Fitting a minibinder to an AlpA family regulator

An arginine, long and positively charged, stands at one end of a largely hydrophobic site on the target, an AlpA family phage regulatory protein from Bacillaceae. The binder lays two helices across this site. All structures and outcomes here are a model's predictions, with nothing measured in a laboratory.

Target sequence: MEGGEVMAKLGYARASTGKQTLDKQISFLTESGCYKIFTDIQNNTEKEGLKAMLEYAREGDIVIVYKLDRLAKSIQDLHRITNELKEREIDLISLTQNIDTSAERGGMVFHMIEVCAEFERELIVERIKAGIENAREKGVKLGRKEANRLLKEKAYELYRSGEYTMKEITQATGLARATIYRYIEQKKSIE

Starting binder: DKEDKELLKQLKNLMSLFEYWRKKELKEDKKDGGNKEISKYQLEELKEFLEELLKDFEEELKK

Backbone model:
Amino acid sequence: MEGGEVMAKLGYARASTGKQTLDKQISFLTESGCYKIFTDIQNNTEKEGLKAMLEYAREGDIVIVYKLDRLAKSIQDLHRITNELKEREIDLISLTQNIDTSAERGGMVFHMIEVCAEFERELIVERIKAGIENAREKGVKLGRKEANRLLKEKAYELYRSGEYTMKEITQATGLARATIYRYIEQKKSIE
Amino acid sequence: DKEDKELLKQLKNLMSLFEYWRKKELKEDKKDGGNKEISKYQLEELKEFLEELLKDFEEELKK
């Protein structure tokens, strides 16, 4: 069978606790006609199942999950994954949320995720700016060096989360890319 | 029609997930000593944005 004649339905399941929860997801995915099901468990922080699924998938395939929060942990994480799917012309179905990007106007789902992710990034920038302004208002005692240290710590937190690009981090913090990289290297030598 | 109503339901379900994730981040910021007023403001801004976005899609689908 050539994959071009029939698209493959690929399942992804992730359990935070308990094998019984994973088995239930697999049962629903099997009933949906998934050709292959990839899995991850909570103690596997590298998400090897997700990576394997994305490497296996081909243009025209359909990824099926029980719920979107099995696929992603945040708006940014979901956008990163779904943007890859969209660019590769791979569709997404979420069984319990009745989401199907292959349906008529299904591409609107991808667009909505993108718009919401962009809005969330603006909120992050706003939060950082407000935090710095609050520190300045509390005291002229903060000083330029301490304010810069707090910004560098925030940049490092954003970097470690794995949810943001360096471009987004520089835009949110106002720090130069080189400054952030230098601080990251400093923190790595201590940790 | 029925397909338009299903799309709106899908988008509403998606937005409910986004609000859930945002509320979860609000709790994490509280534990880390984050600014509660700013985080609460950001949650309200997200809710308002999602409501306006749903309204816009609903109006577009009527056309």

Below, residues numbered up to 63 are the binder's, and higher numbers, including that arginine, Arg127, are the target's. Each mutant is built on and compared with the baseline, the best design so far.

1. If L17V in the first helix and I38L in the second were adopted, would they be worth keeping? Yes, predicted binding improves, and this mutant becomes the baseline. Val17 keeps the contact with Leu68 and adds Gln97, while Leu38 stays against Arg127 and trades Ala130 for Glu126. Trp21 loses a hydrogen bond to the Lys73 backbone. The reshaped side chains may fit better, but neither can be credited alone.

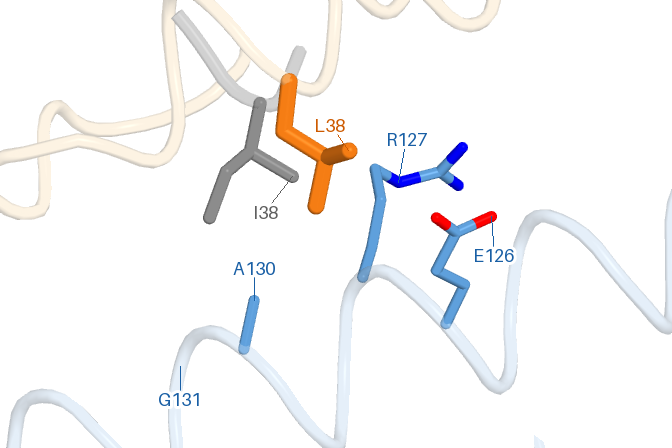
I38L near Glu126, Arg127, Ala130 and Gly131, with the old side chain gray, the new one orange and target residues blue. These views use one predicted model apiece and draw its polar contacts as dashes; some don't hold up in repeat predictions, and the text doesn't count them.

2. What does F57H, late in the second helix, do to binding? It weakens predicted binding, so Phe57 stays. Both rings touch Met108, but Leu11 loses Val109, while Trp21 regains its hydrogen bond. Histidine's smaller ring may cover the methionine less well.

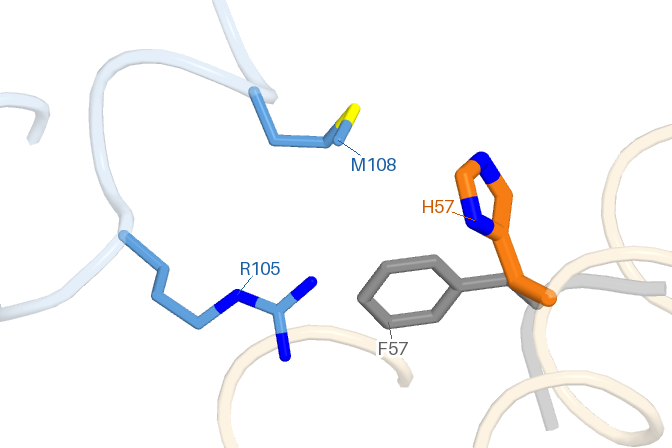
F57H with the target's Arg105 and Met108.

3. Is the D29Y mutant, altered late in the first helix, a stronger binder than the baseline or a weaker one? A stronger one, the model predicts, and Tyr29 is carried forward. Neither side chain holds a steady target contact here, so the benefit may be indirect. The Lys36 backbone gains a hydrogen bond to Arg127, Leu38 reaches Leu123 and Ile124, and Arg22 no longer sits close to Arg127's like charge.

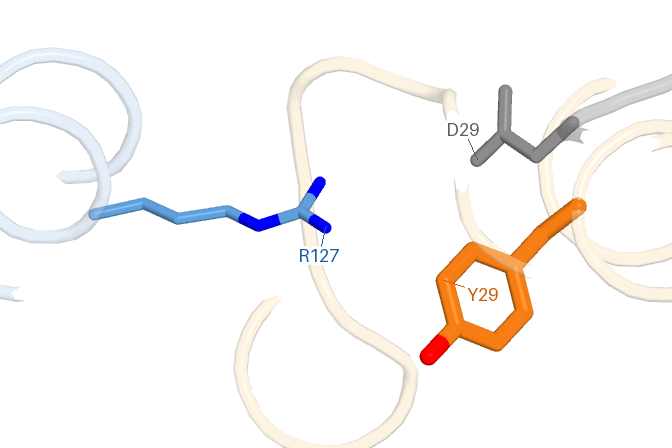
D29Y beside Arg127, with the old binder laid onto the new pose.

4. Should R22E, in the first helix, be avoided? No, it greatly boosts predicted binding and joins the baseline. Arg22 had no steady partner, whereas Glu22 forms a salt bridge with Arg127, and Glu25 gains one too. That attraction presumably outweighs the cost of Glu22 lying against the negative Glu120.

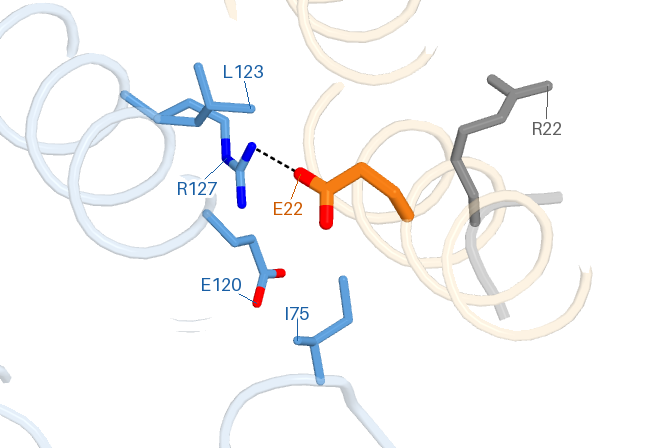
R22E among Ile75, Glu120, Leu123 and Arg127.

5. Is the Y29W mutant an improvement over the baseline? No, it is predicted to be on par, and tyrosine remains. In the current baseline Tyr29 rests against Arg127, and tryptophan does likewise. Either flat ring seems to suit the arginine.

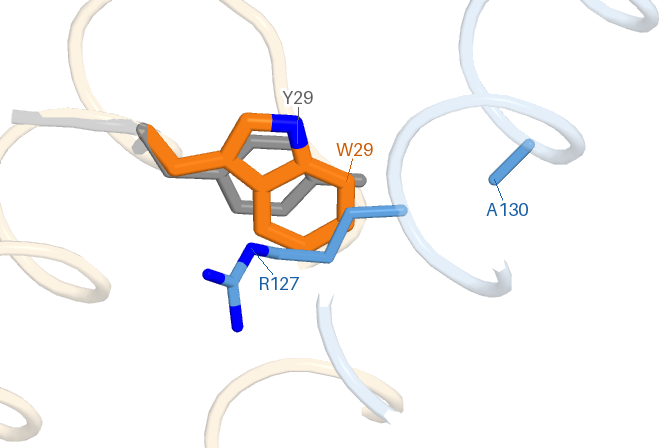
Y29W with Arg127 and Ala130.

6. Would a mutant with E45I and F57R, both in the second helix, bind less well? No, it is expected to bind about as well, and neither is kept. Ile45 exchanges a like-charge approach to Glu126 for contact with Phe119. Arg57 touches Met108 and Met112 as phenylalanine does, perhaps through its long carbon stem. A gain from one replacement could mask a loss from the other.

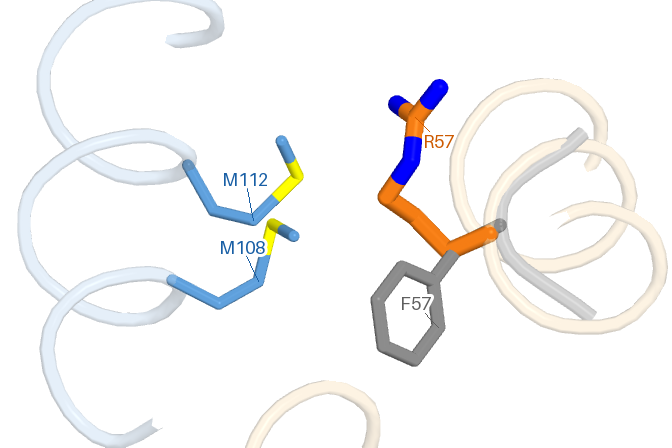
F57R with Met108 and Met112.

7. If E25D were adopted in the first helix, would it be worth keeping? Not especially; predicted binding hardly changes, so Glu25 stays. The shorter aspartate remains near Glu120 but loses the salt bridge to Arg127. That bridge appears dispensable while Glu22 supplies another.

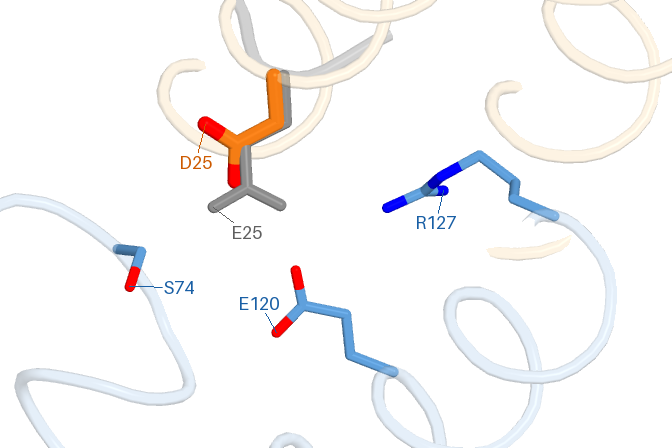
E25D with Ser74, Glu120 and Arg127.

8. What does L26M, in the first helix, do to binding? Nothing notable; computed binding holds steady, and leucine stays. Both side chains lean on Arg127, suggesting that either provides enough nonpolar surface.

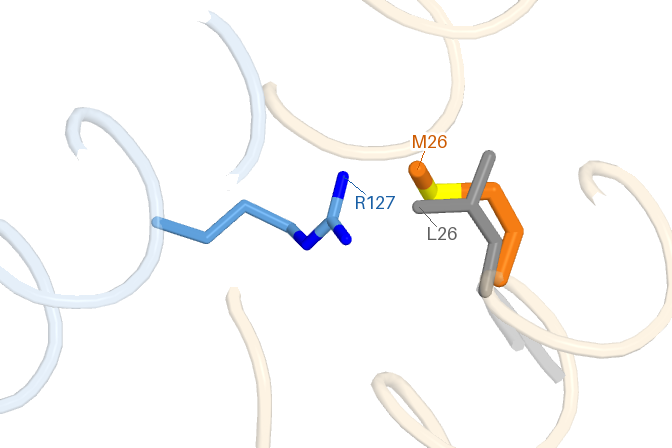
L26M beside Arg127.

9. Which better describes the Y29R mutant, a stronger binder or a weaker one? A far weaker one by prediction, so it is discarded. Tyrosine's contact with Arg127 vanishes, and Arg29 finds no steady partner. Glu22, Glu25 and Leu26 also lose their hold on Arg127. Repulsion between the two arginines plausibly unsettles the whole cluster.

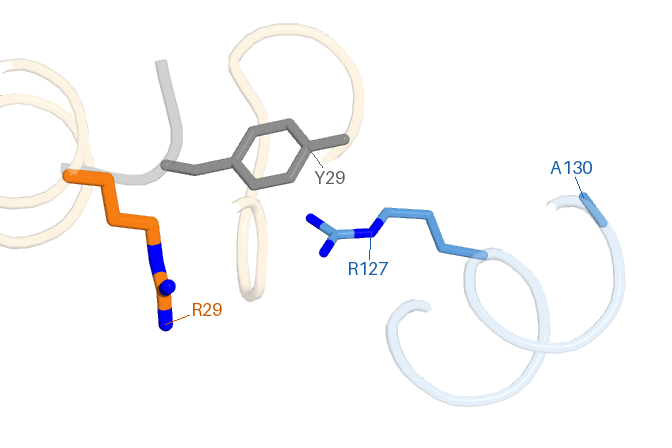
Y29R with Arg127 and Ala130.

10. Should the pair L26I and L38G be avoided? Yes, predicted binding drops sharply, and both leucines stay. Each lay against Arg127, but Ile26 only grazes it and Gly38 has no side chain to offer. Glu25's salt bridge and Gln42's hydrogen bond to Glu126 also disappear. Stripping cover from the arginine is a likely cause, though the blame cannot be divided.

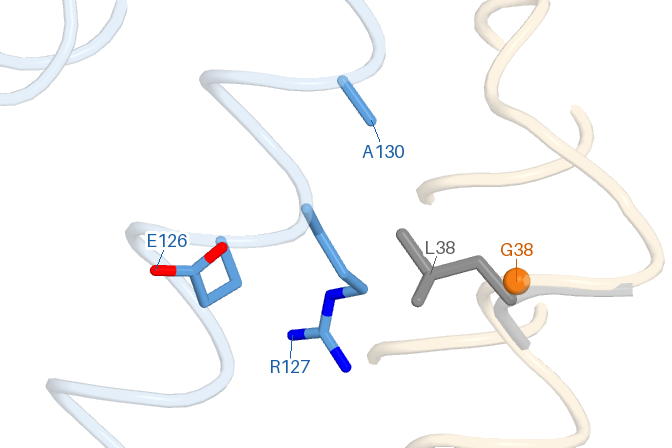
L38G with Glu126, Arg127 and Ala130.

11. Does L53F, in the second helix, improve on the baseline? No, the model puts it on par, and leucine is retained. Phenylalanine keeps Met112 and Val115 and adds Met108 and His111, but Phe57 loses Met112. The larger ring may gain ground at its neighbor's expense.

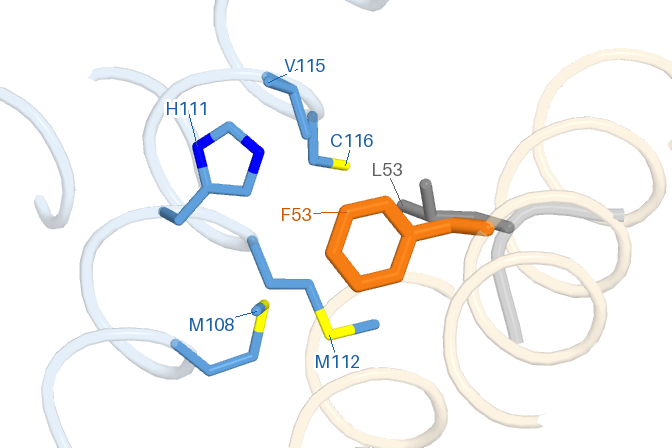
L53F among Met108, His111, Met112, Val115 and Cys116.

12. Would the F18L mutant, altered midway along the first helix, bind less well? No, about as well in the prediction, and Phe18 remains. Leucine keeps Ile75 and Cys116 but gives up Leu78 and Ile113. Nearby Met15 picks up Met112 and Cys116, which may compensate.

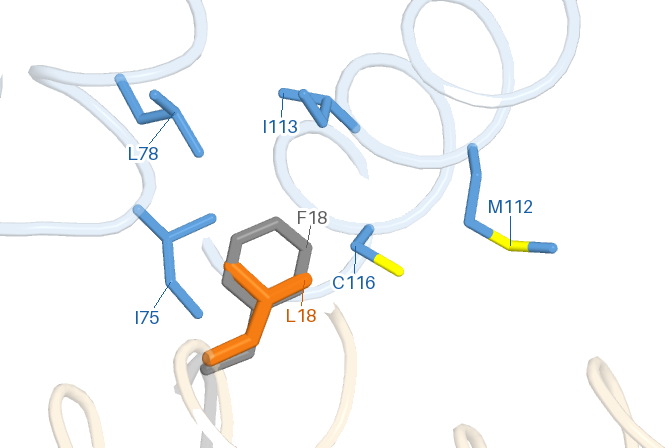
F18L among Ile75, Leu78, Met112, Ile113 and Cys116.

13. Would L11F, in the first helix, be worth adopting? Not especially; modelled binding barely moves, and Leu11 stays. The ring adds Met108 to the existing contacts with Val109 and Met112. Leucine apparently covers this hydrophobic patch well enough.

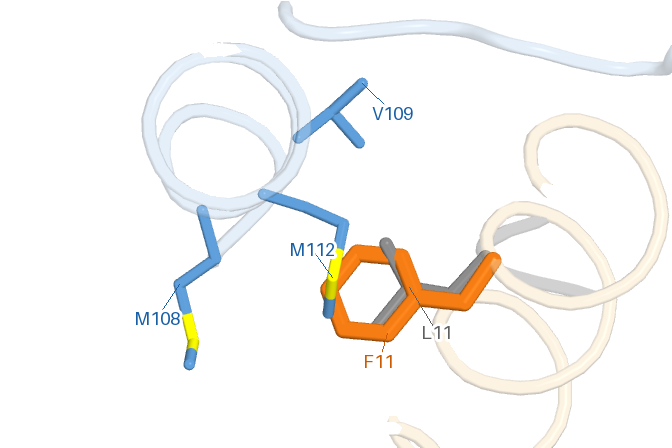
L11F with Met108, Val109 and Met112.

14. What do Q10V in the first helix and Q42M in the second do to binding? They weaken it severely in the model, so both glutamines stay. Val10 keeps Ile99 but loses Asn98 and the hydrogen bond to the Asp100 backbone. Met42 still touches Leu123 and Arg127, but forfeits hydrogen bonds to the Leu123 backbone, Glu126 and Arg127. Glu22's salt bridge goes too. Nonpolar side chains cannot do an amide's bonding, which probably explains the loss, though either position could be responsible.

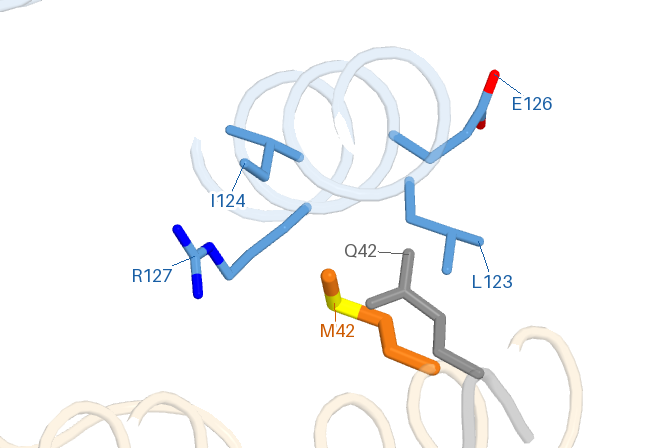
Q42M among Leu123, Ile124, Glu126 and Arg127.

15. Is the E3D mutant, altered at the start of the first helix, a stronger or a weaker binder? Neither; its predicted binding is equivalent, and Glu3 stays. Aspartate now touches Glu104, but both acids sit near that like charge, so any repulsion probably persists.

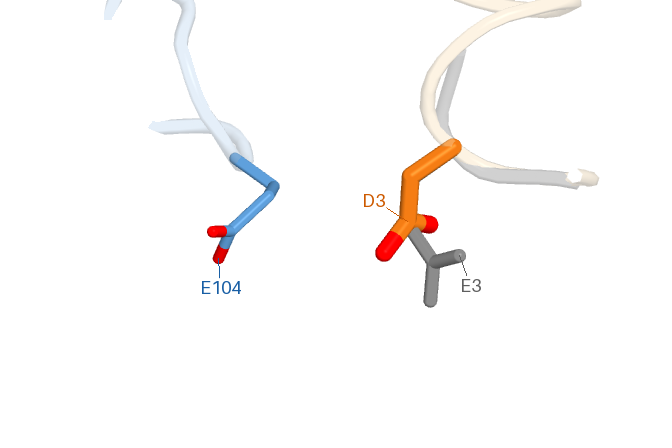
E3D beside Glu104.

16. Should the pair L26F and F57I be avoided? Yes, predicted binding drops, and neither is kept. Phe26 still meets Arg127, but Gln42 no longer rests against the arginine and Glu25 loses its bridge. Ile57 loses Met108 and only brushes Met112. Extra bulk at 26, shorter reach at 57, or both could be at fault.

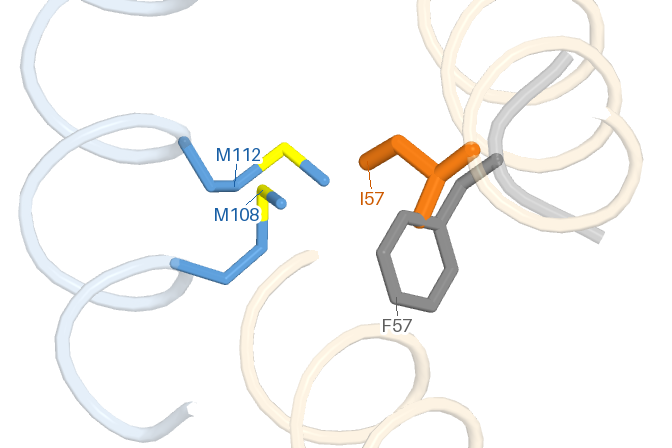
F57I with Met108 and Met112.

17. Is a mutant with E22R and the second-helix replacement L50A an improvement? No, it is predicted to be a large step backward and is dropped. Arg22 loses the salt bridge and has no steady contact, while Glu25, Leu26 and Tyr29 all part from Arg127. Ala50 gives up only a faint touch on Cys116. Given the fourth mutant, the charge reversal is probably the main cause, though L50A may contribute.

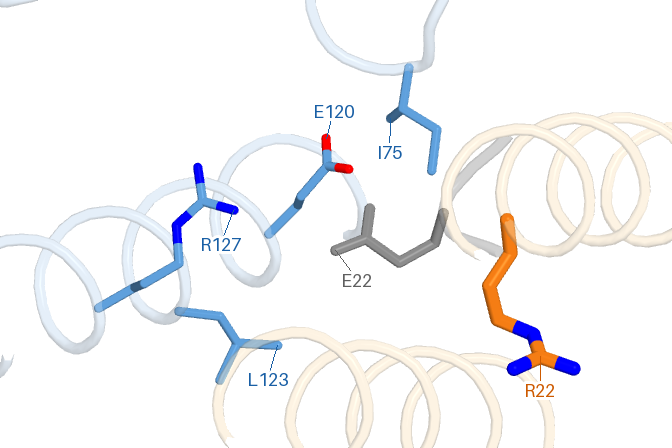
E22R among Ile75, Glu120, Leu123 and Arg127.

The best design overall is the fourth mutant, which carries L17V, R22E, D29Y and I38L and is predicted to bind far better than the starting binder.

Final binder: DKEDKELLKQLKNLMSVFEYWEKKELKEYKKDGGNKELSKYQLEELKEFLEELLKDFEEELKK

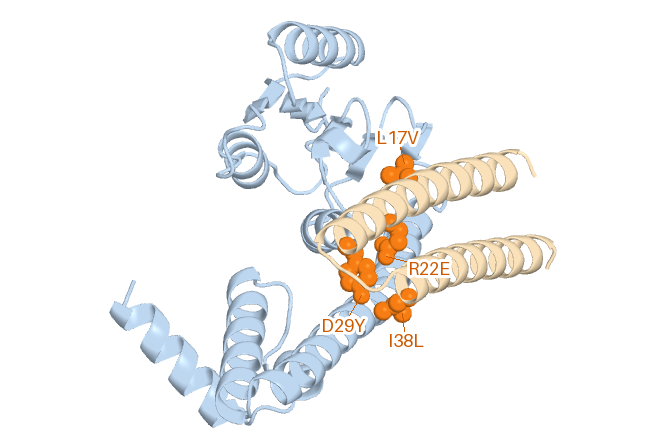
The whole final complex, with the target pale blue, the binder pale orange and side chains that differ from the start as orange spheres.

What does this target want from a binder? Above all, the predictions favor surrounding its Arg127 with glutamate at binder position 22, an aromatic ring at 29, leucine or methionine at 26, and leucine at 38. They also favor keeping Gln10 and Gln42 for hydrogen bonding, although those were only replaced together.

The rest of the modelled interface is mostly hydrophobic. Val17 meets Leu68, Phe18 and Trp21 cover Ile75 and Leu78, Leu46 and Phe49 meet Phe119, and Leu11, Leu53 and Phe57 gather around Met112. Leucine and phenylalanine serve about equally at 11, 18 and 53, so added bulk there brings no predicted gain. The predictions argue against arginine at 22 or 29, histidine at 57, trimming the side chains that flank Arg127, and trading both glutamines for nonpolar residues.